Target, an EfeO-type cupredoxin-like domain-containing protein from Azospirillum: MIQRPATLLTPSILAFTLLLAGCGAGTDLAQRPPPGYVGDVAARVSAVDWAQARPVTVQLDEFQFQPDRLAFERGTPYRLTLENRGTVAHTFTSEGFFKAIAVRRVTTAQGAVETPALVNLEIPAGQTDVVEFVPVEAGTYDLACHEPLHSSFGMTGTITVR

Starting binder, a nanobody of 119 residues: QVQLVESGGGLVQAGGSLRLSCAASGSNFPDNVMGWYRQAPGKQRELVAAINPDGFALYADSVKGRFTISRDNAKNTVYLQMNSLKPGDTAVYYCNLRWQGGGENINYWGQGTQVTVSS

Modelled complex:
Amino acid sequence: MIQRPATLLTPSILAFTLLLAGCGAGTDLAQRPPPGYVGDVAARVSAVDWAQARPVTVQLDEFQFQPDRLAFERGTPYRLTLENRGTVAHTFTSEGFFKAIAVRRVTTAQGAVETPALVNLEIPAGQTDVVEFVPVEAGTYDLACHEPLHSSFGMTGTITVR
Amino acid sequence: QVQLVESGGGLVQAGGSLRLSCAASGSNFPDNVMGWYRQAPGKQRELVAAINPDGFALYADSVKGRFTISRDNAKNTVYLQMNSLKPGDTAVYYCNLRWQGGGENINYWGQGTQVTVSS
């Protein structure tokens, strides 16, 4: 009786990848940053020596970033490690900062992803994400956890790019 | 120095209730986030409930609807009312105070109080 045309959509997975096996177009869109993001990401990423990336670690728990004030230098490659030592999920979210950096790679428990545009980084309890990036636009950017109410519990910070 | 003293733990049958208390000293209590965490043997310490200075509360999914966190700023005390207790709630319960100052965050912990729920 009940027809399940699309319900086999294990929805978080692959439902339409077969249709999108058309090459090129999806890849081209995924590699171009949206408006407002810094351009020339591939060139900026290839222009630095990633063996000299500066390590920075931020620990997350209930309800803080530690440290909650970050400073980065334009043109310097960084390896930012985000360790969630808490028991609930947290996000590392800074829309202005994400638009101001050239991202090489994001590594999570599910693997590594190259993306020209970060929107949000959710780090599940006990897990670690790593972001490799080059800061491009100088400024001071707000940082917050976007899990419900976490910022009202003080889970905020600032990121300065010089 | 901040000191936290928990009380109210004990043995209770499943379906029962307990009220935990945590008295804080050595801090400006109304300005702090306070919380309750628990740790069962062989498991990581986990958040149970937290309450911010504005009185908003957050709960772990496993306790929503059964537990209530509250604070009494006049007594520098935070409470955890635990209703409809289950054997899976058996753990040592720790009070937490998060002090923030000058861009630093410091967590203070009590010694813990044992809660045992028998089936």
């Amino acid at each position: 009786m009940i027809q399940r045309p699309a319900t086999l959509l294990t929805p978080s997975i692959l439902a339409f990848t077969l249709l999108l096996a058309g090459c090129g177009a999806g890849t081209d869109l995924a590699q171009r940053p949206p408006p407002g993001y810094v351009g020339d990401v591939a060139a900026r990423v290839s222009a630095v020596d990633w063996a000299q990336a500066r390590p920075v670690t931020v620990q997350l728990d209930e309800f803080q970033f530690q440290p909650d004030r970050l400073a980065f230098e334009r043109g310097t490659p960084y390896r930012l490690t985000l360790e969630n030592r808490g028991t609930v999920a947290h996000t590392f979210t800074s829309e202005g900062f994400f638009k101001a950096i050239a991202v090489r790679r994001v590594t999570t428990a599910q693997g590594a992803v190259e993306t020209p545009a970060l929107v949000n980084l959710e780090i599940p309890a006990g897990q670690t994400d790593v972001v490799e990036f080059v800061p491009v636009e100088a400024g001071t950017y707000d940082l917050a956890c976007h899990e419900p109410l976490h910022s009202s519990f003080g889970m905020t910070g600032t990121i300065t790019v010089r | 120095q901040v000191q936290l003293v928990e009380s109210g733990g004990g043995l209770v049958q499943a379906g029962g209730s307990l009220r935990l208390s945590c008295a804080a000293s050595g801090s400006n209590f109304p300005d702090n986030v306070m919380g309750w965490y628990r740790q069962a043997p062989g498991k990581q310490r986990e958040l149970v409930a937290a309450i911010n200075p504005d009185g908003f509360a957050l709960y772990a999914d496993s306790v929503k609807g059964r537990f209530t966190i509250s604070r009494d700023n006049a007594k520098n005390t935070v409470y955890l009312q635990m209703n409809s207790l289950k054997p899976g709630d058996t753990a040592v319960y720790y009070c937490n105070l998060r002090w923030q100052g000058g861009g630093e965050n410091i967590n203070y912990w009590g010694q813990g109080t044992q809660v045992t729920v028998s089936s």

The site centers on the target's loop residues F63 and L149 and helical F153, with polar residues such as D61, E62, Q64 and D68 nearby. At the outset, the binder's V33, A50, N52, L58 and R98 gather around the phenylalanines, while its framework residues Y37 and L47 hydrogen-bond to the target's E62 and T87. Numbering runs sequentially along each chain, without an antibody scheme. Every structure and every effect on binding here comes from computation, not experiment.

The first step is G103->A, and predicted affinity holds steady. This CDR3 position only grazes the target's R69, with or without the added methyl group. The starting binder remains the current lead.

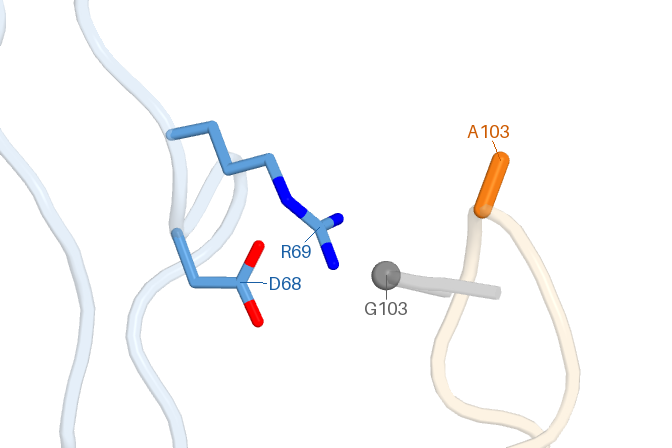
G103->A beside the target's D68 and R69, with the old side chain gray, the new one orange and target residues blue. These views use one predicted model apiece and draw its polar contacts as dashes; the text follows the consensus of the predictions, so the two can differ.

Under L58->A/R98->L, computed affinity does not move, and the pair is set aside. In CDR2, alanine keeps leucine's contacts with the target's L149 and F153 but no longer reaches F63. In CDR3, leucine cannot make arginine's hydrogen bonds to the backbone of F63 and F153. The binder's Q100, however, picks up a bond to the F153 backbone, and its Q44 settles against the target's T87, which may offset the losses.

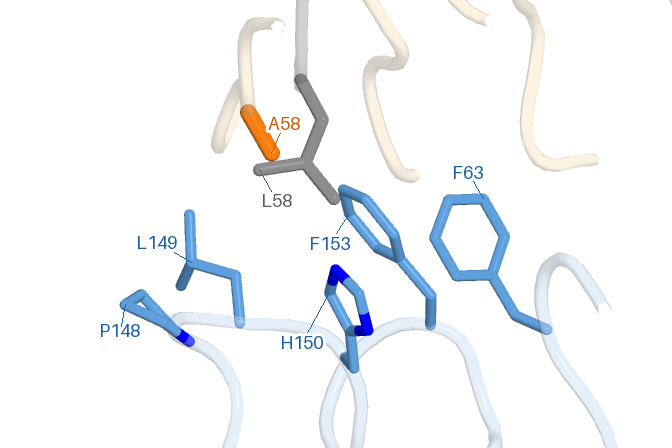
L58->A among the target's F63, L149 and F153.

With A57->S installed, the design is expected to be an equivalent binder. Both CDR2 side chains merely brush the target's L149 and F153, and the hydroxyl finds no partner there. Alanine stays.

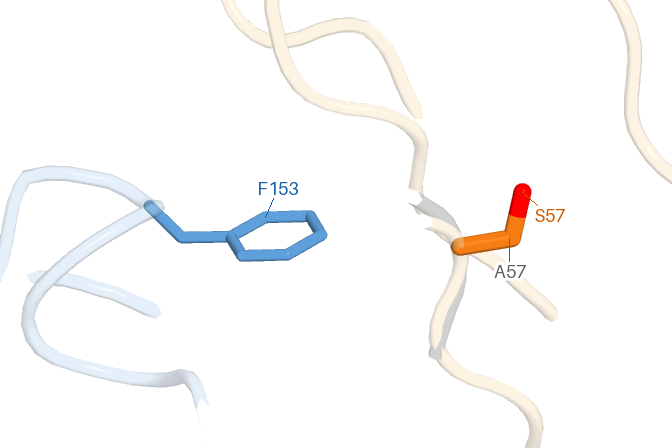
A57->S near the target's F153.

With G102->N, the model has the binder holding the target just as tightly. Neither residue makes lasting contact from this part of CDR3, and the mutation is dropped.

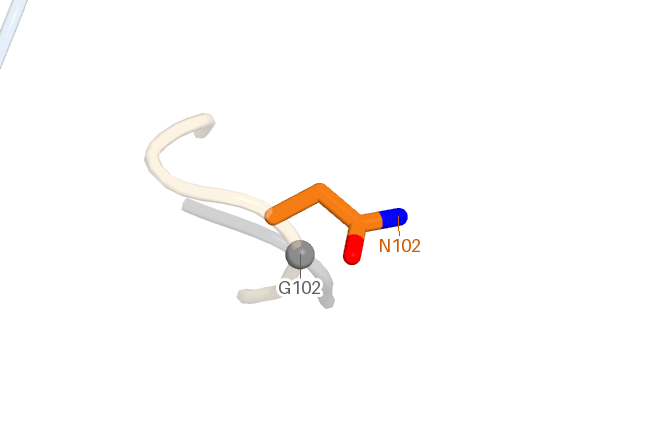
G102->N, with no target residue close enough to show.

With N32->A applied, predicted binding is enhanced, and the variant becomes the current lead. This CDR1 position has no steady contact with the target before or after, but the binder shifts its pose. Its Q100 gains a hydrogen bond to the target's D68, while its R98 gives up packing against F63 and the bonds to the F63 and F153 backbone. The benefit seems indirect, perhaps a matter of how the loops sit.

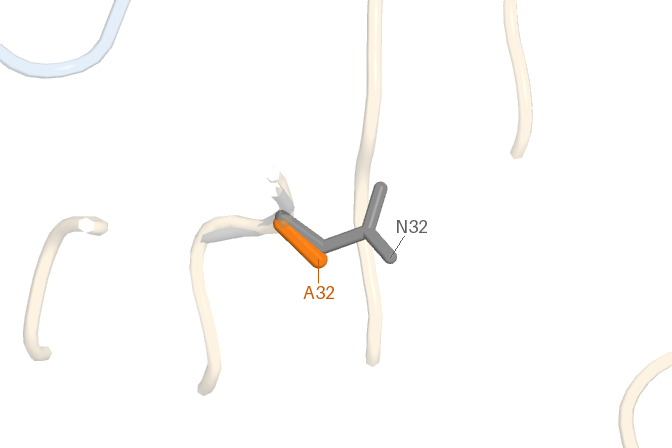
N32->A, with the old binder laid onto the new pose and no target residue within range.

Should the binder carry D54->N/L58->V, its affinity is predicted to fall, so the current lead stands. Position 54 in CDR2 stays clear of the target, and valine at 58 meets the same F63, L149 and F153 as leucine. A shorter side chain might fit less snugly, or the lost charge might matter, but the contacts do not distinguish these possibilities.

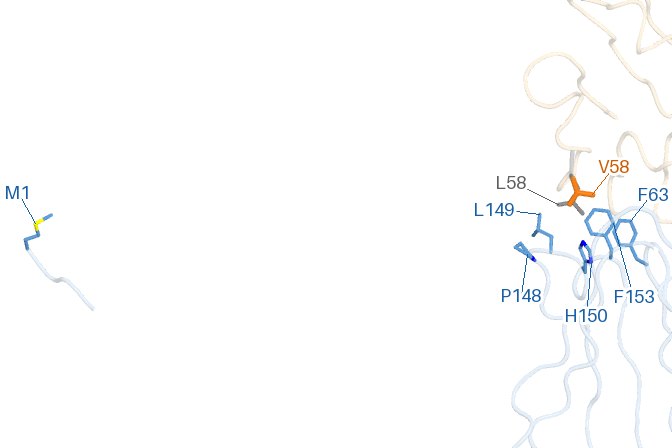
L58->V against the target's F63, L149 and F153.

Under A57->G/G103->W, computed affinity moves downward, and neither mutation is kept. Glycine loses alanine's faint touch on the target's F153, and tryptophan, for all its size, finds no stable contact in place of the slight one with R69. The pose changes and the binder's Q100 loses its bond to the target's D68. That loss may contribute, though it cannot be traced to either mutation alone.

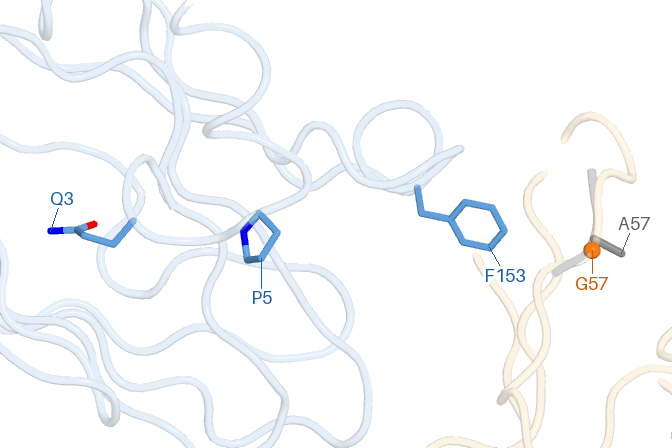
A57->G with the target's Q3, P5 and F153.

With F56->I installed, the design is a superior binder in the model and takes over as the current lead. The aromatic ring and the smaller branched chain both sit in CDR2 at the fringe of the target's F153, so the contacts leave the gain unexplained.

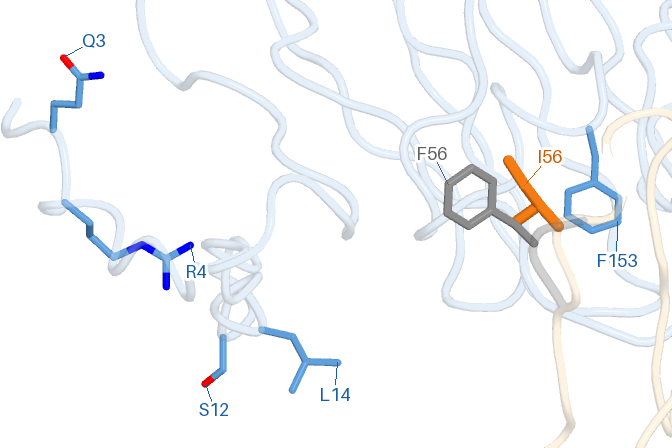
F56->I with the target's F153 and its N-terminal Q3, R4, S12 and L14.

With V33->I, the binder is predicted to bind just as tightly. Valine in CDR1 by now rests on both F63 and F153 of the target, whereas isoleucine rests on F153 only. The extra carbon is accommodated without evident benefit, and the current lead keeps valine.

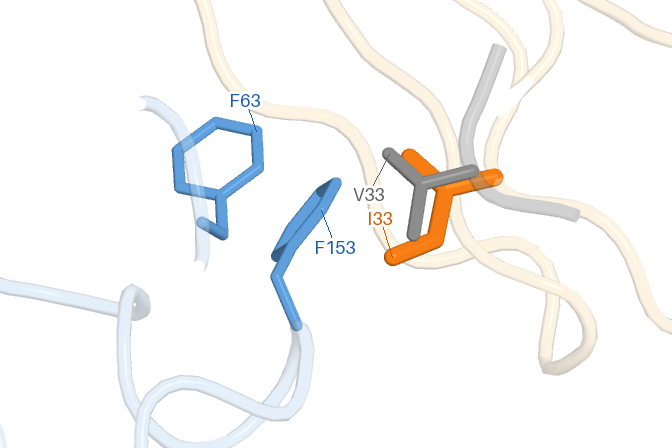
V33->I next to the target's F63 and F153.

With R98->E applied, computed binding is maintained despite the charge reversal. In the current lead, arginine forms a salt bridge with the target's D61, lies against E62 and hydrogen-bonds to its backbone. Glutamate puts a negative charge near D61, normally unfavorable, but bonds to the F63 backbone, while the binder's Q100 gains a bond to the F153 backbone. These new bonds may compensate. Arginine is retained, although its salt bridge looks dispensable.

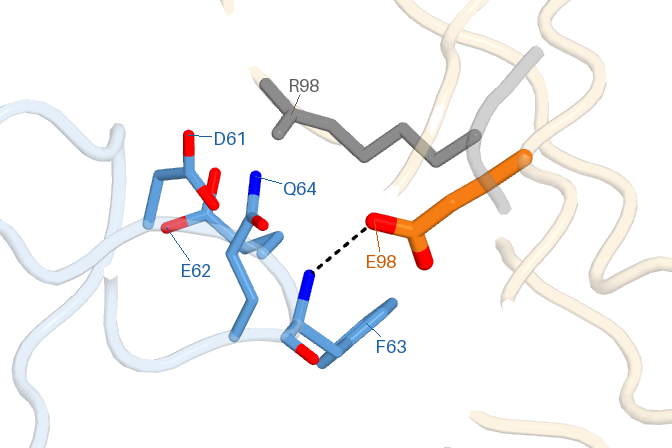
R98->E beside the target's D61, E62, F63 and Q64.

Should the binder carry A50->Y, its predicted affinity falls steeply, and the mutation is discarded. Alanine in CDR2 fits against the target's F63 and F153. The tyrosine variant yields no reliable pose, probably because a phenol ring cannot fit where a methyl group already meets both phenylalanines.

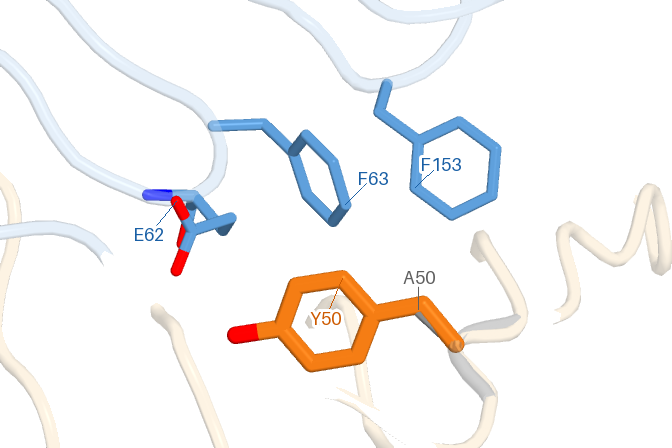
A50->Y laid onto the earlier pose, with the target's E62, F63 and F153.

Under Q100->K, expected affinity does not move. Lysine turns this CDR3 position's hydrogen bond with the target's D68 into a salt bridge and adds bonds to the backbone of G154 and T156. The cost of stripping water from charged groups may cancel what they gain, and the current lead is unchanged.

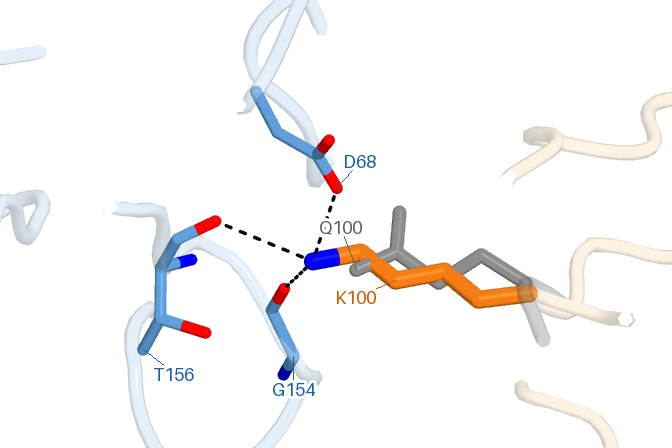
Q100->K with the target's D68, G154 and T156, the old binder laid onto the new pose.

With L58->K installed, the design is predicted to be a far inferior binder and cannot be placed on the target with confidence. Leucine, which stays, nestles among the target's F63, L149 and F153. Since alanine and valine variants both still dock, the likely trouble is a long, charged side chain in a hydrophobic patch.

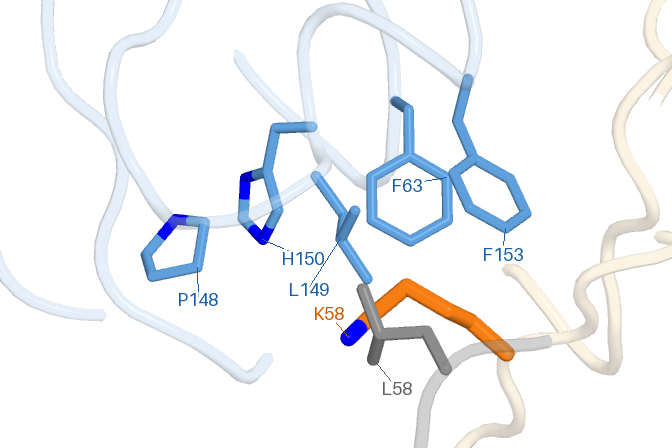
L58->K among the target's F63, L149 and F153.

With I56->V, the modelled binder holds the target just as tightly. Isoleucine skims the target's F153, and valine skims both it and L149. Either aliphatic residue seems to serve at this edge, and isoleucine carries forward.

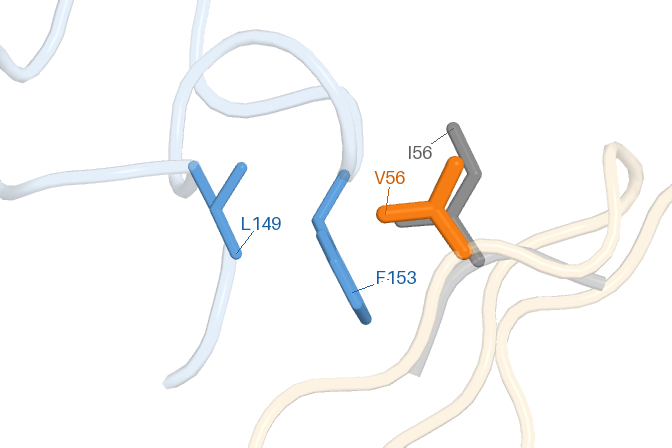
I56->V near the target's L149 and F153.

With I51->V applied, predicted binding is maintained. This CDR2 residue has only glancing contact with the target's F153 in either form, so removing a carbon changes little. The mutation is not adopted.

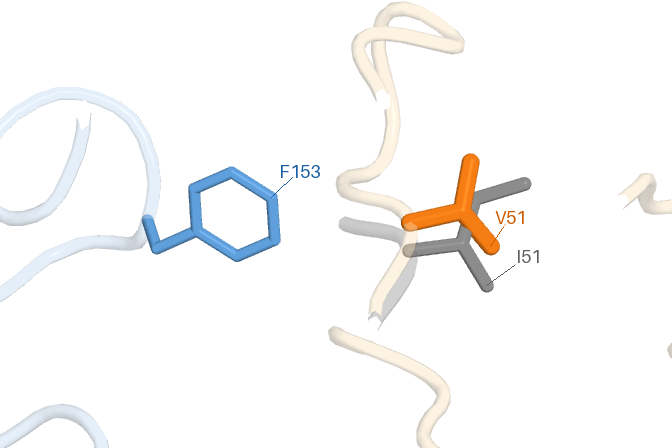
I51->V near the target's F153.

Should the binder carry Q100->R/N105->T, its computed affinity drops sharply, and the current lead is kept. Arginine, like lysine, makes a salt bridge with the target's D68. At 105 in CDR3, asparagine hydrogen-bonds to the target's Q64 and Q66 and lies against Q66, while threonine only leans on Q64. Because a positive charge at 100 is tolerated, the lost amide bonds are the likelier cause, though arginine's bulk cannot be excluded.

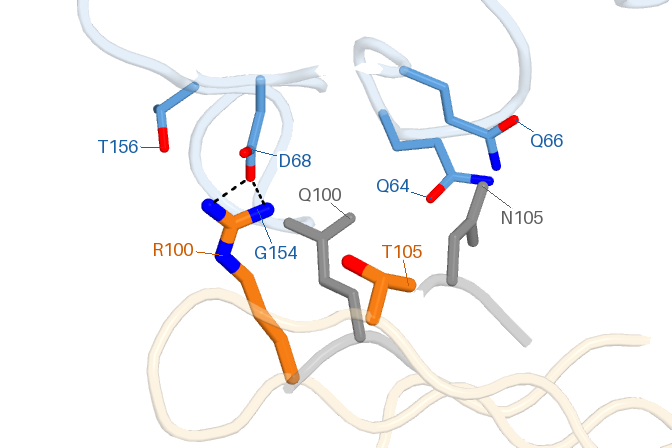
Q100->R/N105->T with the target's Q64, Q66 and D68.

Under N52->Y, predicted affinity moves far downward, and asparagine stays. From CDR2 it hydrogen-bonds to the backbone of the target's S152 while pressing against F153. Tyrosine leaves no dependable pose, presumably because it forfeits the amide's bond and crowds the helix.

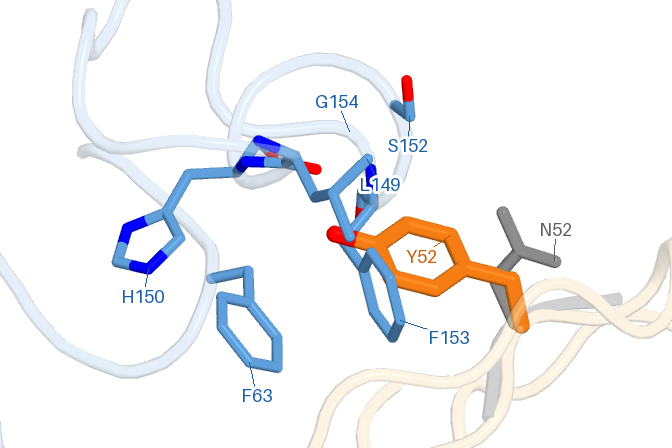
N52->Y laid onto the earlier pose, with the target's L149, S152 and F153.

With V33->I/Q100->K installed, the design is predicted to be a superior binder and becomes the current lead. Isoleucine now contacts both F63 and F153 of the target, as valine does, and lysine replaces the hydrogen bond to D68 with a salt bridge. Each mutation alone is about neutral in the same background, so the gain belongs to the pair, perhaps through fuller packing combined with charge pairing.

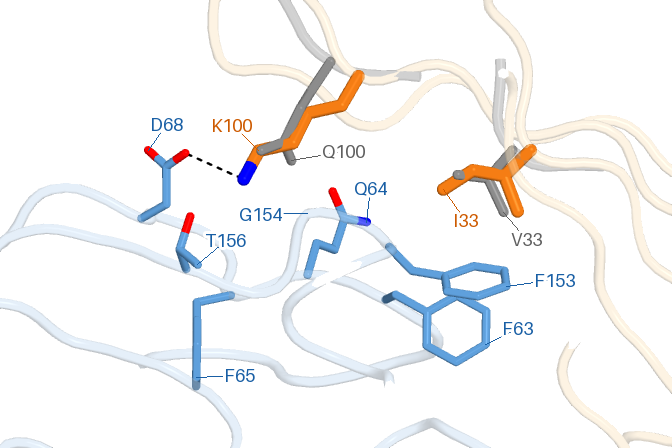
V33->I/Q100->K with the target's F63, D68 and F153.

The best design overall carries N32->A/V33->I/F56->I/Q100->K. It is predicted to bind far better than the starting nanobody, with moderate confidence in the modelled interface.

Its sequence is: QVQLVESGGGLVQAGGSLRLSCAASGSNFPDAIMGWYRQAPGKQRELVAAINPDGIALYADSVKGRFTISRDNAKNTVYLQMNSLKPGDTAVYYCNLRWKGGGENINYWGQGTQVTVSS

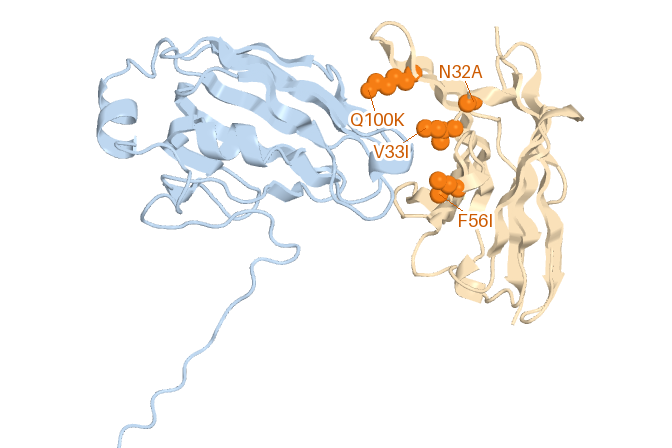
The final complex, with the target pale blue, the binder pale orange and side chains that differ from the start as orange spheres.

The predictions favor a close, largely nonpolar fit around the target's F63, L149 and F153. On the binder, that means a branched aliphatic residue at 33, a small one at 50, leucine at 58 and asparagine at 52 to bond with the target's S152 backbone. Isoleucine or valine is preferred to phenylalanine at 56, where the final isoleucine contacts the target's L149, and alanine is preferred to asparagine at 32. The binder's framework residues Y37 and L47 add contacts with the target's T87 and V88, although neither is varied here.

At the polar rim, the predictions favor lysine at 100, facing the target's D68, when isoleucine occupies 33. They also suggest keeping asparagine at 105 for the target's Q64, while position 98 is more forgiving than its salt bridge implies. The changes to avoid are bulky aromatics at 50 or 52 and a positive charge at 58.